# Side-chain changes in an antibody Fv against a DUF1059 protein

The target is a bacterial DUF1059 domain-containing protein.

Target sequence: MNTAFSYACKDCEGMEACPGKVIAATKDEVWKLMELHAVVAHGEDPSSWDADTRAYLGTLIKPA

Starting Fv, with VH and VL each numbered sequentially: VH: QVQLVQSGAEVKKPGASVKVSCKAFGYGFTKHPMHWVRQAPGQGLEWVGWILRDEDDTRYAQKFQGRVTMTRDTSISTAYMELSRLRSDDTAVYYCARYRSPRRGGYRAYWGQGTMVTVSS VL: DIQMTQSPSSVSASVGDRVTIACQASQSISSYLNWYQQRPGKAPQLLIYKASNLESGVPSRFSGSGSGTDFTLTINSLQPEDFATYYCQQRKYSPFTFGGGTKLEIK

In silico complex, binder last:
């Protein structure tokens, strides 16, 4: 009965080749998994994401 | 390649409203926030607000709260800023600005050419 | 709201000089600070993002440093085309406030 949320990395501009996808029960959990995926898969540092980047990424989180 | 083109200059009387448009051309427009910044003659830059997706996903600087509305029409790649109950100290150049996400292709900033809004009796 | 204090408000310098412009935030903004150059009659142009990263195409004589509350923009070997007004802007929390600007005048 609970709606999950998802993020697919291929939906992000510049990341179209990445097949990574995360699904979690809450948007907050999706954020944590999205950040971990960026670290593990792409070697990124999510602390470097400014407000514009985070606002953009947030638009990519959708009901699963 | 990305270009922001704004509507032309406006002359308004106190108490009127103005609606400035900003049309985006090129890659990457659709989901990034659009910022609005103004600059009174001879003065510094002042952040007005931003819109992410639609009018429900906006944030405005406190001094504009209740007088500014930001909207967008994605079918024509255009963002709008409407400022109501104009007064003489609203005279300024109004800029739209967009920033490209840095995940790939580097960080970029794009600014419109500016729209002069003059409020005089 | 985060207040951004920029100093000096204006500076006169000669070609070849080293100029330093300071920007101070009223609370920590980590490294979320942009620097802009604005020439008369033009829109601002991004010089530096995230305190110290040069935007593509910006000459290497420009550099930025700082974190927390205290930031600097440095121009080494000032050139005639560097005559402009410079602004800092914090990018951590809305409203994304600007410093008051520094007008750089070439002697």
């Amino acid at each position: 009965m609970n709606t999950a949320f998802s993020y697919a990395c291929k939906d992000c501009e510049g990341m179209e080749a990445c097949p990574g996808k995360v699904i979690a029960a809450t948007k907050d959990e999706v954020w944590k998994l999205m950040e971990l995926h960026a670290v593990v898969a792409h070697g990124e540092d999510p602390s470097s994401w400014d407000a514009d980047t985070r606002a953009y990424l947030g638009t990519l989180i959708k009901p699963a | 390649q990305v270009q922001l083109v704004q509507s032309g200059a406006e002359v308004k009387k106190p108490g009127a409203s103005v609606k400035v448009s900003c049309k985006a051309f090129g890659y990457g427009f659709t989901k990034h926030p659009m910022h609005w910044v103004r600059q009174a003659p001879g003065q510094g830059l002042e952040w007005v607000g931003w819109i992410l997706r639609d009018e429900d996903d906006t944030r405005y600087a406190q001094k504009f709260q209740g007088r500014v509305t930001m909207t967008r029409d994605t079918s024509i790649s255009t963002a709008y800023m409407e400022l109501s109950r104009l007064r003489s100290d609203d005279t300024a150049v109004y800029y739209c600005a967009r920033y490209r996400s840095p995940r790939r292709g580097g960080y970029r900033a794009y600014w419109g050419q500016g729209t002069m809004v003059t409020v005089s009796s | 709201d985060i207040q951004m204090t920029q100093s000096p408000s204006s500076v006169s310098a000669s070609v070849g000089d080293r100029v330093t412009i300071a920007c101070q935030a009223s609370q920590s903004i980590s490294s979320y600070l942009n620097w802009y150059q604005q020439r008369p009659g033009k829109a601002p142009q991004l010089l530096i993002y995230k305190a110290s990263n040069l935007e593509s195409g910006v000459p290497s004589r420009f550099s930025g440093s700082g974190s927390g509350t205290d930031f600097t923009l440095t121009i080494n070997s000032l050139q005639p085309e560097d005559f402009a007004t410079y602004y800092c802007q914090q990018r951590k929390y809305s409203p994304f406030t600007f410093g008051g600007g520094t007008k750089l005048e070439i002697k």

All structures and binding effects described here are predicted by computation, not measured.

## 1. VH L52W

The first mutant puts tryptophan in place of VH L52, a CDR-H2 leucine resting against target A55. The change leaves the Fv a weaker predicted binder, and the starting design remains the incumbent.

Tryptophan still meets only A55, although hydrogen bonds appear elsewhere, from VH H32 to target E13 and from VL K50 to the backbone of target S48. The small alanine surface probably offers a bulky ring little that leucine does not already cover.

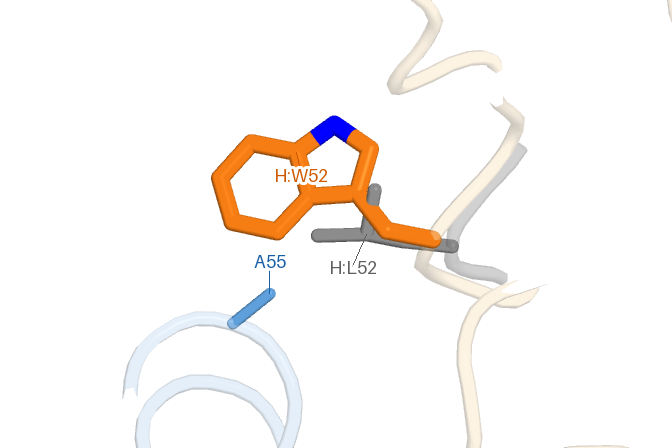
VH L52W beside target A55, with the old side chain gray, the new one orange and the target's residues blue. The close-ups each come from a single predicted structure, whose polar contacts are dashed; the description keeps to bonds found in a majority of the models.

## 2. VH Y99D

VH Y99, in CDR-H3, lies against target D52 and here becomes aspartate. With Y99D in place, the target is predicted to be engaged far worse than by the incumbent.

The mutant cannot be placed reliably on the target, so its contacts are unknown. A plausible cause is the exchange of a large ring for a negative charge near target D50 and D52.

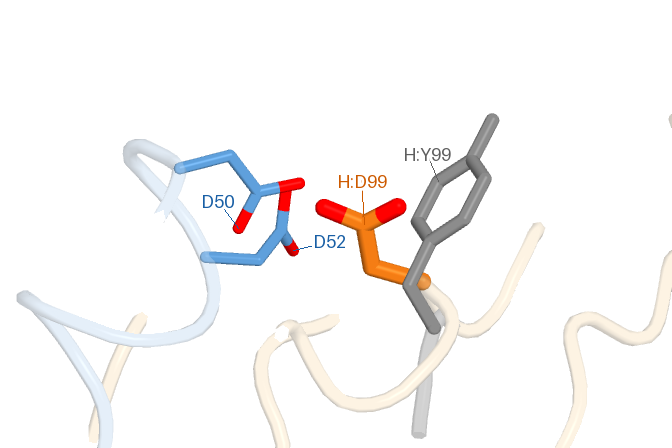
VH Y99D laid onto the incumbent's pose, with target D50 and D52.

## 3. VL R91Q

Glutamine replaces VL R91, the CDR-L3 arginine that forms a salt bridge with target D52. Its effect is to reduce predicted binding sharply, and arginine stays.

Again no dependable binding geometry emerges. Glutamine can donate hydrogen bonds but cannot balance a carboxylate's charge, which suggests that the ion pair is an important anchor.

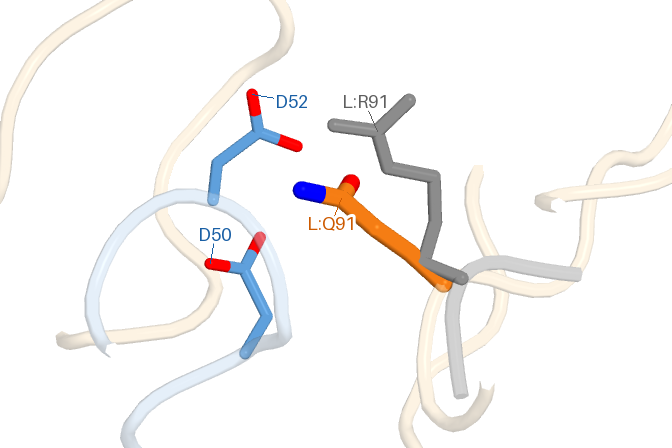
VL R91Q superimposed on the incumbent's pose, near target D50 and D52.

## 4. VL Y32N

In CDR-L1, VL Y32 hydrogen-bonds to the backbone of target S47 and W49 and leans on D50. If the Fv acquires Y32N, the complex is expected to be more stable. This mutant becomes the incumbent.

Asparagine bonds to the backbone of target S47 and D50 while staying against D50. VL R91 gains contact with target D50 and a main-chain hydrogen bond with A51, whereas VL K50 loses its packing against target S48. The shorter side chain may let this target segment settle closer to CDR-L3.

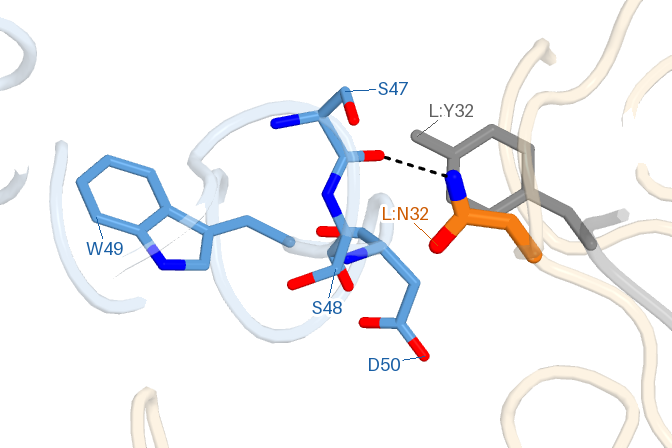
VL Y32N with target S47, S48, W49 and D50.

## 5. VH Y99R

This mutant exchanges VH Y99, the neighbor of target D52, for arginine. Y99R leaves a much weaker binder in the prediction and is dropped.

The new contacts look attractive: arginine keeps touching target D52, forms a salt bridge with D50 and hydrogen-bonds to T53. However, VH S101 loses its hydrogen bonds to those last two residues. Arginine may simply displace existing partners while filling the tyrosine's space poorly.

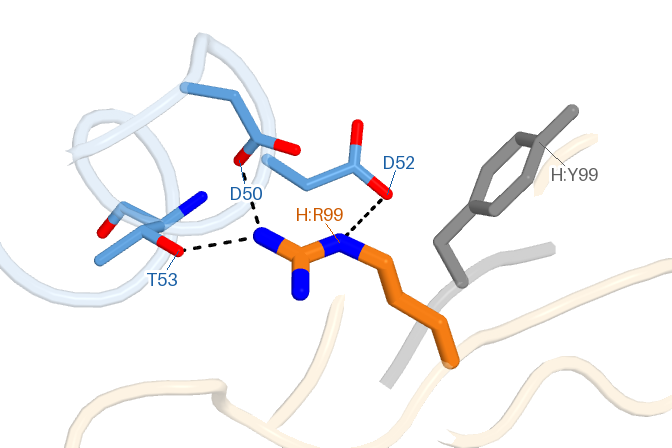
VH Y99R with target D50, D52 and T53.

## 6. VH Y99P

Proline now replaces VH Y99 beside target D52. With Y99P in place, modelled engagement is far poorer than for the incumbent, which is retained.

Proline only grazes D52. VH R100 loses its salt bridge to target E13, and VH S101 loses hydrogen bonds to target D50 and T53. New contacts from VH H32 to target E13 and from VH P102 to target T53 do not compensate. Removing the aromatic ring while constraining the backbone probably reshapes CDR-H3.

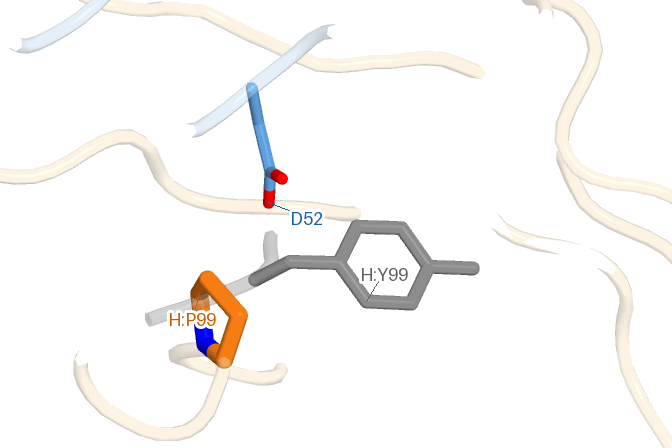
VH Y99P beside target D52.

## 7. VH R103S

VH R103 reaches from CDR-H3 to hydrogen-bond with target Y7 and pair with E44, lying along C12, M15, W49 and L57. Changing it to serine greatly reduces computed binding, so the incumbent stands.

Serine makes only glancing contact with target C12, E13, M15 and E44. Hydrogen bonds from VH S101 to target D50 and T53, and from VL N32 to target S47, also disappear. Serine seems too short to occupy a site that suits both arginine's hydrocarbon stem and its charged tip.

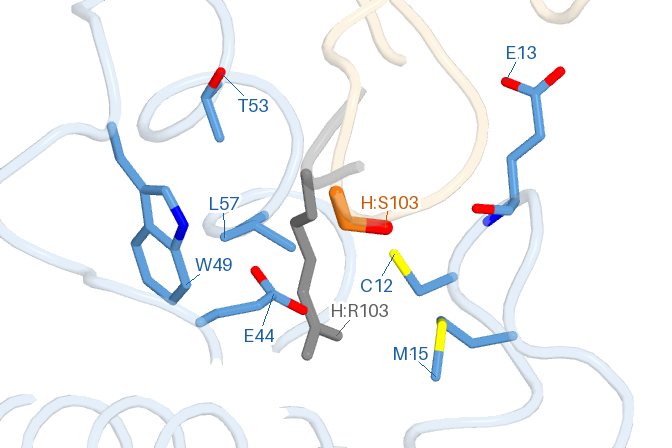
VH R103S among target C12, E13, M15, E44, W49, T53 and L57.

## 8. VH Y99E and VH P102S

Two CDR-H3 changes come together: glutamate for VH Y99, which rests on target D52, and serine for VH P102, which brushes target T53. If the Fv acquires both, the complex is predicted to be less stable, and neither is kept.

Glutamate scarcely meets target D52, and serine just reaches E13. VH K31 gains contact with target L60, but VH S101 loses hydrogen bonds to target D50 and T53, and VH R103 leaves target C12. Charge repulsion or a looser loop could be responsible; the pair does not separate them.

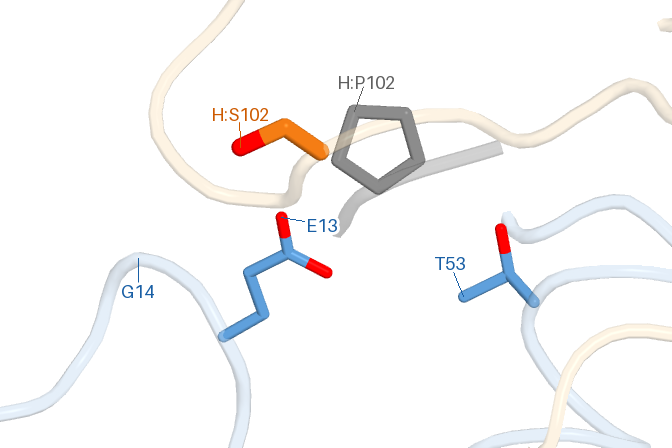
VH P102S with target E13, G14 and T53.

## 9. VL S31T

Threonine replaces VL S31, a CDR-L1 residue in marginal contact with target S48. The change leaves an about equally good predicted binder and is not adopted.

Threonine is just as peripheral, although VL S30 gains a hydrogen bond to target S47. The added methyl group apparently finds little surface to cover.

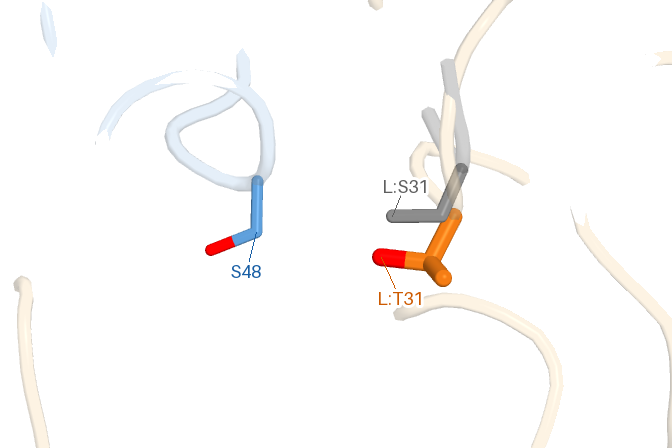
VL S31T beside target S48.

## 10. VL F96L

VL F96, in CDR-L3, sits against target A51 and here becomes leucine. With F96L in place, the target is predicted to be engaged better than by the incumbent, and the change is carried forward with VL Y32N.

Leucine hardly reaches A51. VH R103 loses contact with target C12, VH R104 with target E44, and VH Y107 loses its hydrogen bond to target D50. These contacts do not explain the improvement.

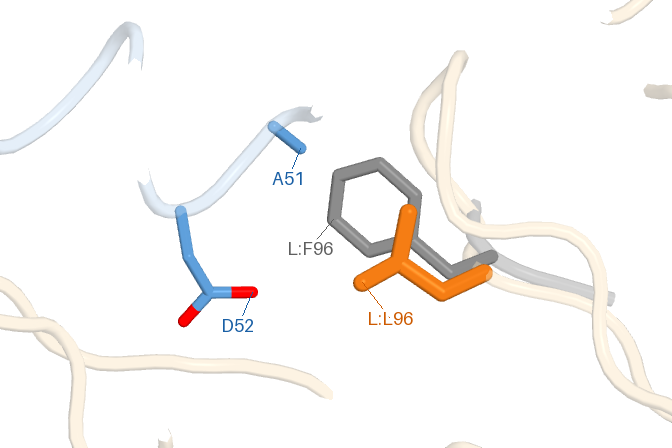
VL F96L with target A51 and D52.

## 11. VH S101I and VL S30D

Isoleucine replaces VH S101, which hydrogen-bonds from CDR-H3 to target D50 and T53, and aspartate replaces VL S30, which touches target S47 from CDR-L1. Together they boost predicted binding, and both join the incumbent.

Isoleucine gives up the hydrogen bonds and lies against target D52, while aspartate stays on S47. VH H32 gains a hydrogen bond to target D52, VH P33 closes against the same residue, and VH P102 meets target E13. VH R103 loses contact with target L57, and VL K50 its bond to the backbone of target S48. A snugger enclosure of D52 may outweigh these losses, but neither change can be credited alone.

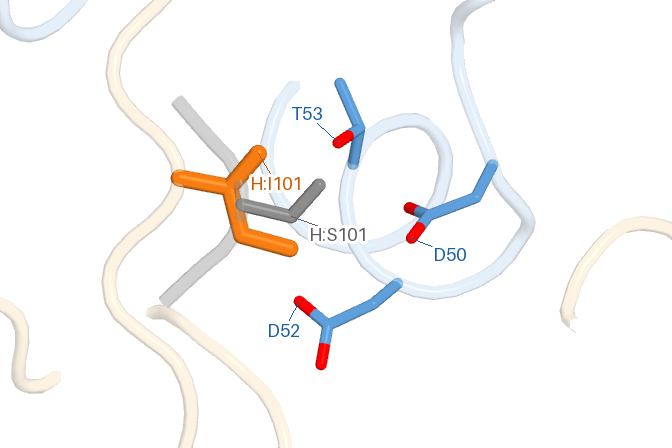
VH S101I with target D50, D52 and T53.

## 12. VH F29N

VH F29, in CDR-H1, only skims target E13. If the Fv acquires F29N, the complex is expected to be about as stable as before, so the incumbent is unchanged.

Asparagine has no persistent contact with the target. The position probably lies too far toward the rim to contribute much.

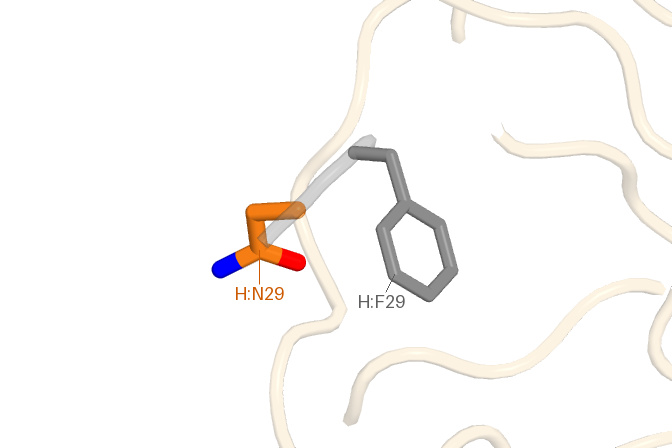
VH F29N, with the incumbent laid onto the mutant's pose and no target residue close enough to draw.

## 13. VL S31T

Threonine again replaces VL S31, which now follows an aspartate and still just brushes target S48. The change leaves predicted binding about as good as the incumbent's, and serine stays.

Contact with S48 remains faint. The same result in two backgrounds suggests that this position accepts either small hydroxyl side chain.

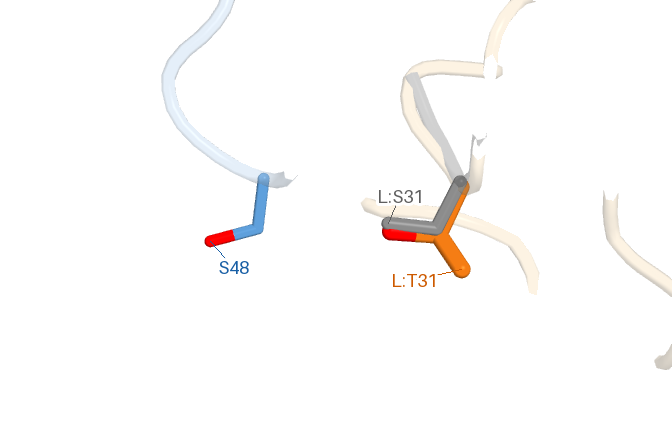
VL S31T next to target S48.

## 14. VH Y99F and VH R103A

Phenylalanine replaces VH Y99, by now only lightly touching target D52. Alanine replaces VH R103, which bonds to target Y7, E44 and the E13 backbone and lies along C12, M15 and W49. With both in place, modelled engagement is worse than for the incumbent, and the pair is set aside.

Phenylalanine keeps the light contact, but alanine has no lasting partner. VH H32 moves its hydrogen bond from target D52 to E13. VH H35 and I101 gain packing, while VH P102 and VL D30 lose it. The missing arginine is the likelier cause, though this mutant does not isolate it.

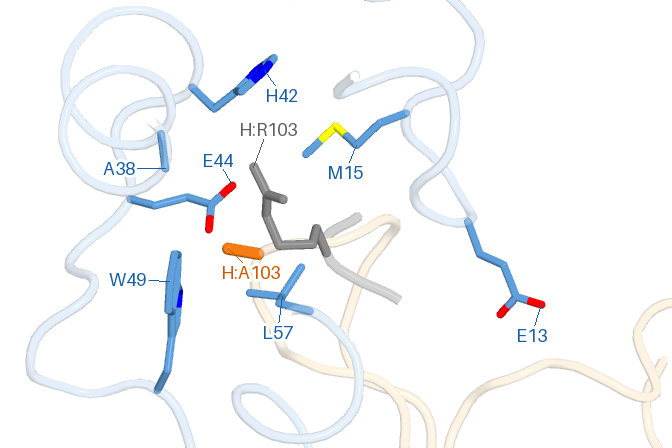
VH R103A among target E13, M15, A38, H42, E44, W49 and L57.

## 15. VH R103Q

Here VH R103, with the same network around target Y7 and E44, alone becomes glutamine. The effect is to reduce predicted binding, and the incumbent holds.

Glutamine preserves contact with target C12 and M15 and the main-chain bond to E13, but loses Y7, E44 and W49. VH H32 also loses its bond to target D52, and VH R104 its contact with target M15. Full engagement of this site seems to need arginine's reach and charge.

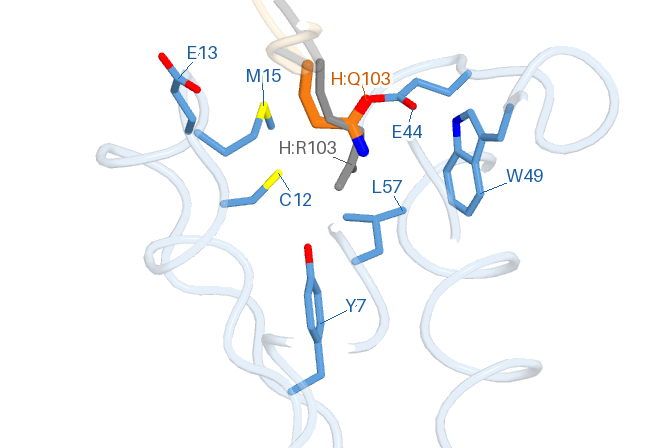
VH R103Q among target Y7, C12, E13, M15, E44, W49 and L57.

## The resulting design and what the target favors

The best design is mutant 11, carrying VH S101I with VL S30D, Y32N and F96L. It is predicted to bind far better than the start, through a confidently modelled interface.

Final Fv: VH: QVQLVQSGAEVKKPGASVKVSCKAFGYGFTKHPMHWVRQAPGQGLEWVGWILRDEDDTRYAQKFQGRVTMTRDTSISTAYMELSRLRSDDTAVYYCARYRIPRRGGYRAYWGQGTMVTVSS VL: DIQMTQSPSSVSASVGDRVTIACQASQSIDSNLNWYQQRPGKAPQLLIYKASNLESGVPSRFSGSGSGTDFTLTINSLQPEDFATYYCQQRKYSPLTFGGGTKLEIK

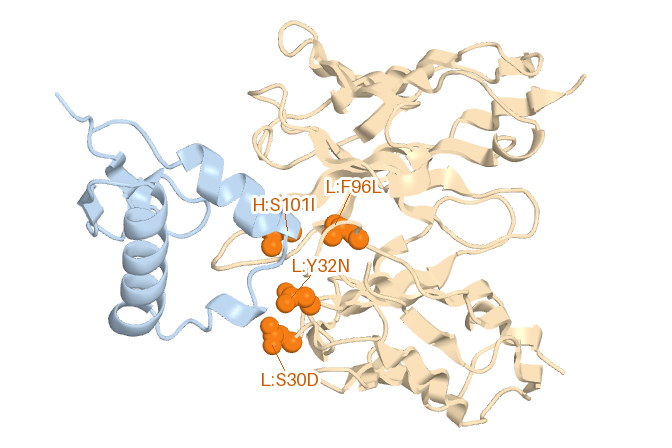
The whole final complex, with the target pale blue, the Fv pale orange and the side chains that differ from the start as orange spheres.

The predictions favor arginines placed against the target's acidic residues. VL R91 pairs with target D50 and D52, and VH R103 pairs with target E44 while bonding to Y7 and lying along C12, M15 and W49. Every mutant that replaces either fares worse. VH R100 adds a salt bridge to target E13, though it is not itself varied.

Around target D52, the favored arrangement combines hydrogen bonds from VH H32 and H35 with nonpolar contact from VH P33, W50 and I101, the isoleucine being tested only together with VL D30. Smaller side chains are preferred to the aromatic alternatives at three positions: asparagine at VL 32 against the target backbone, leucine at VH 52 against target A55 and T59, and leucine at VL 96. The changes tried at VH 29 and VL 31 matter little.

The predictions argue against shortening or neutralizing VL R91 and VH R103, and against charge or proline in place of VH Y99, where even a new salt bridge accompanies a large loss.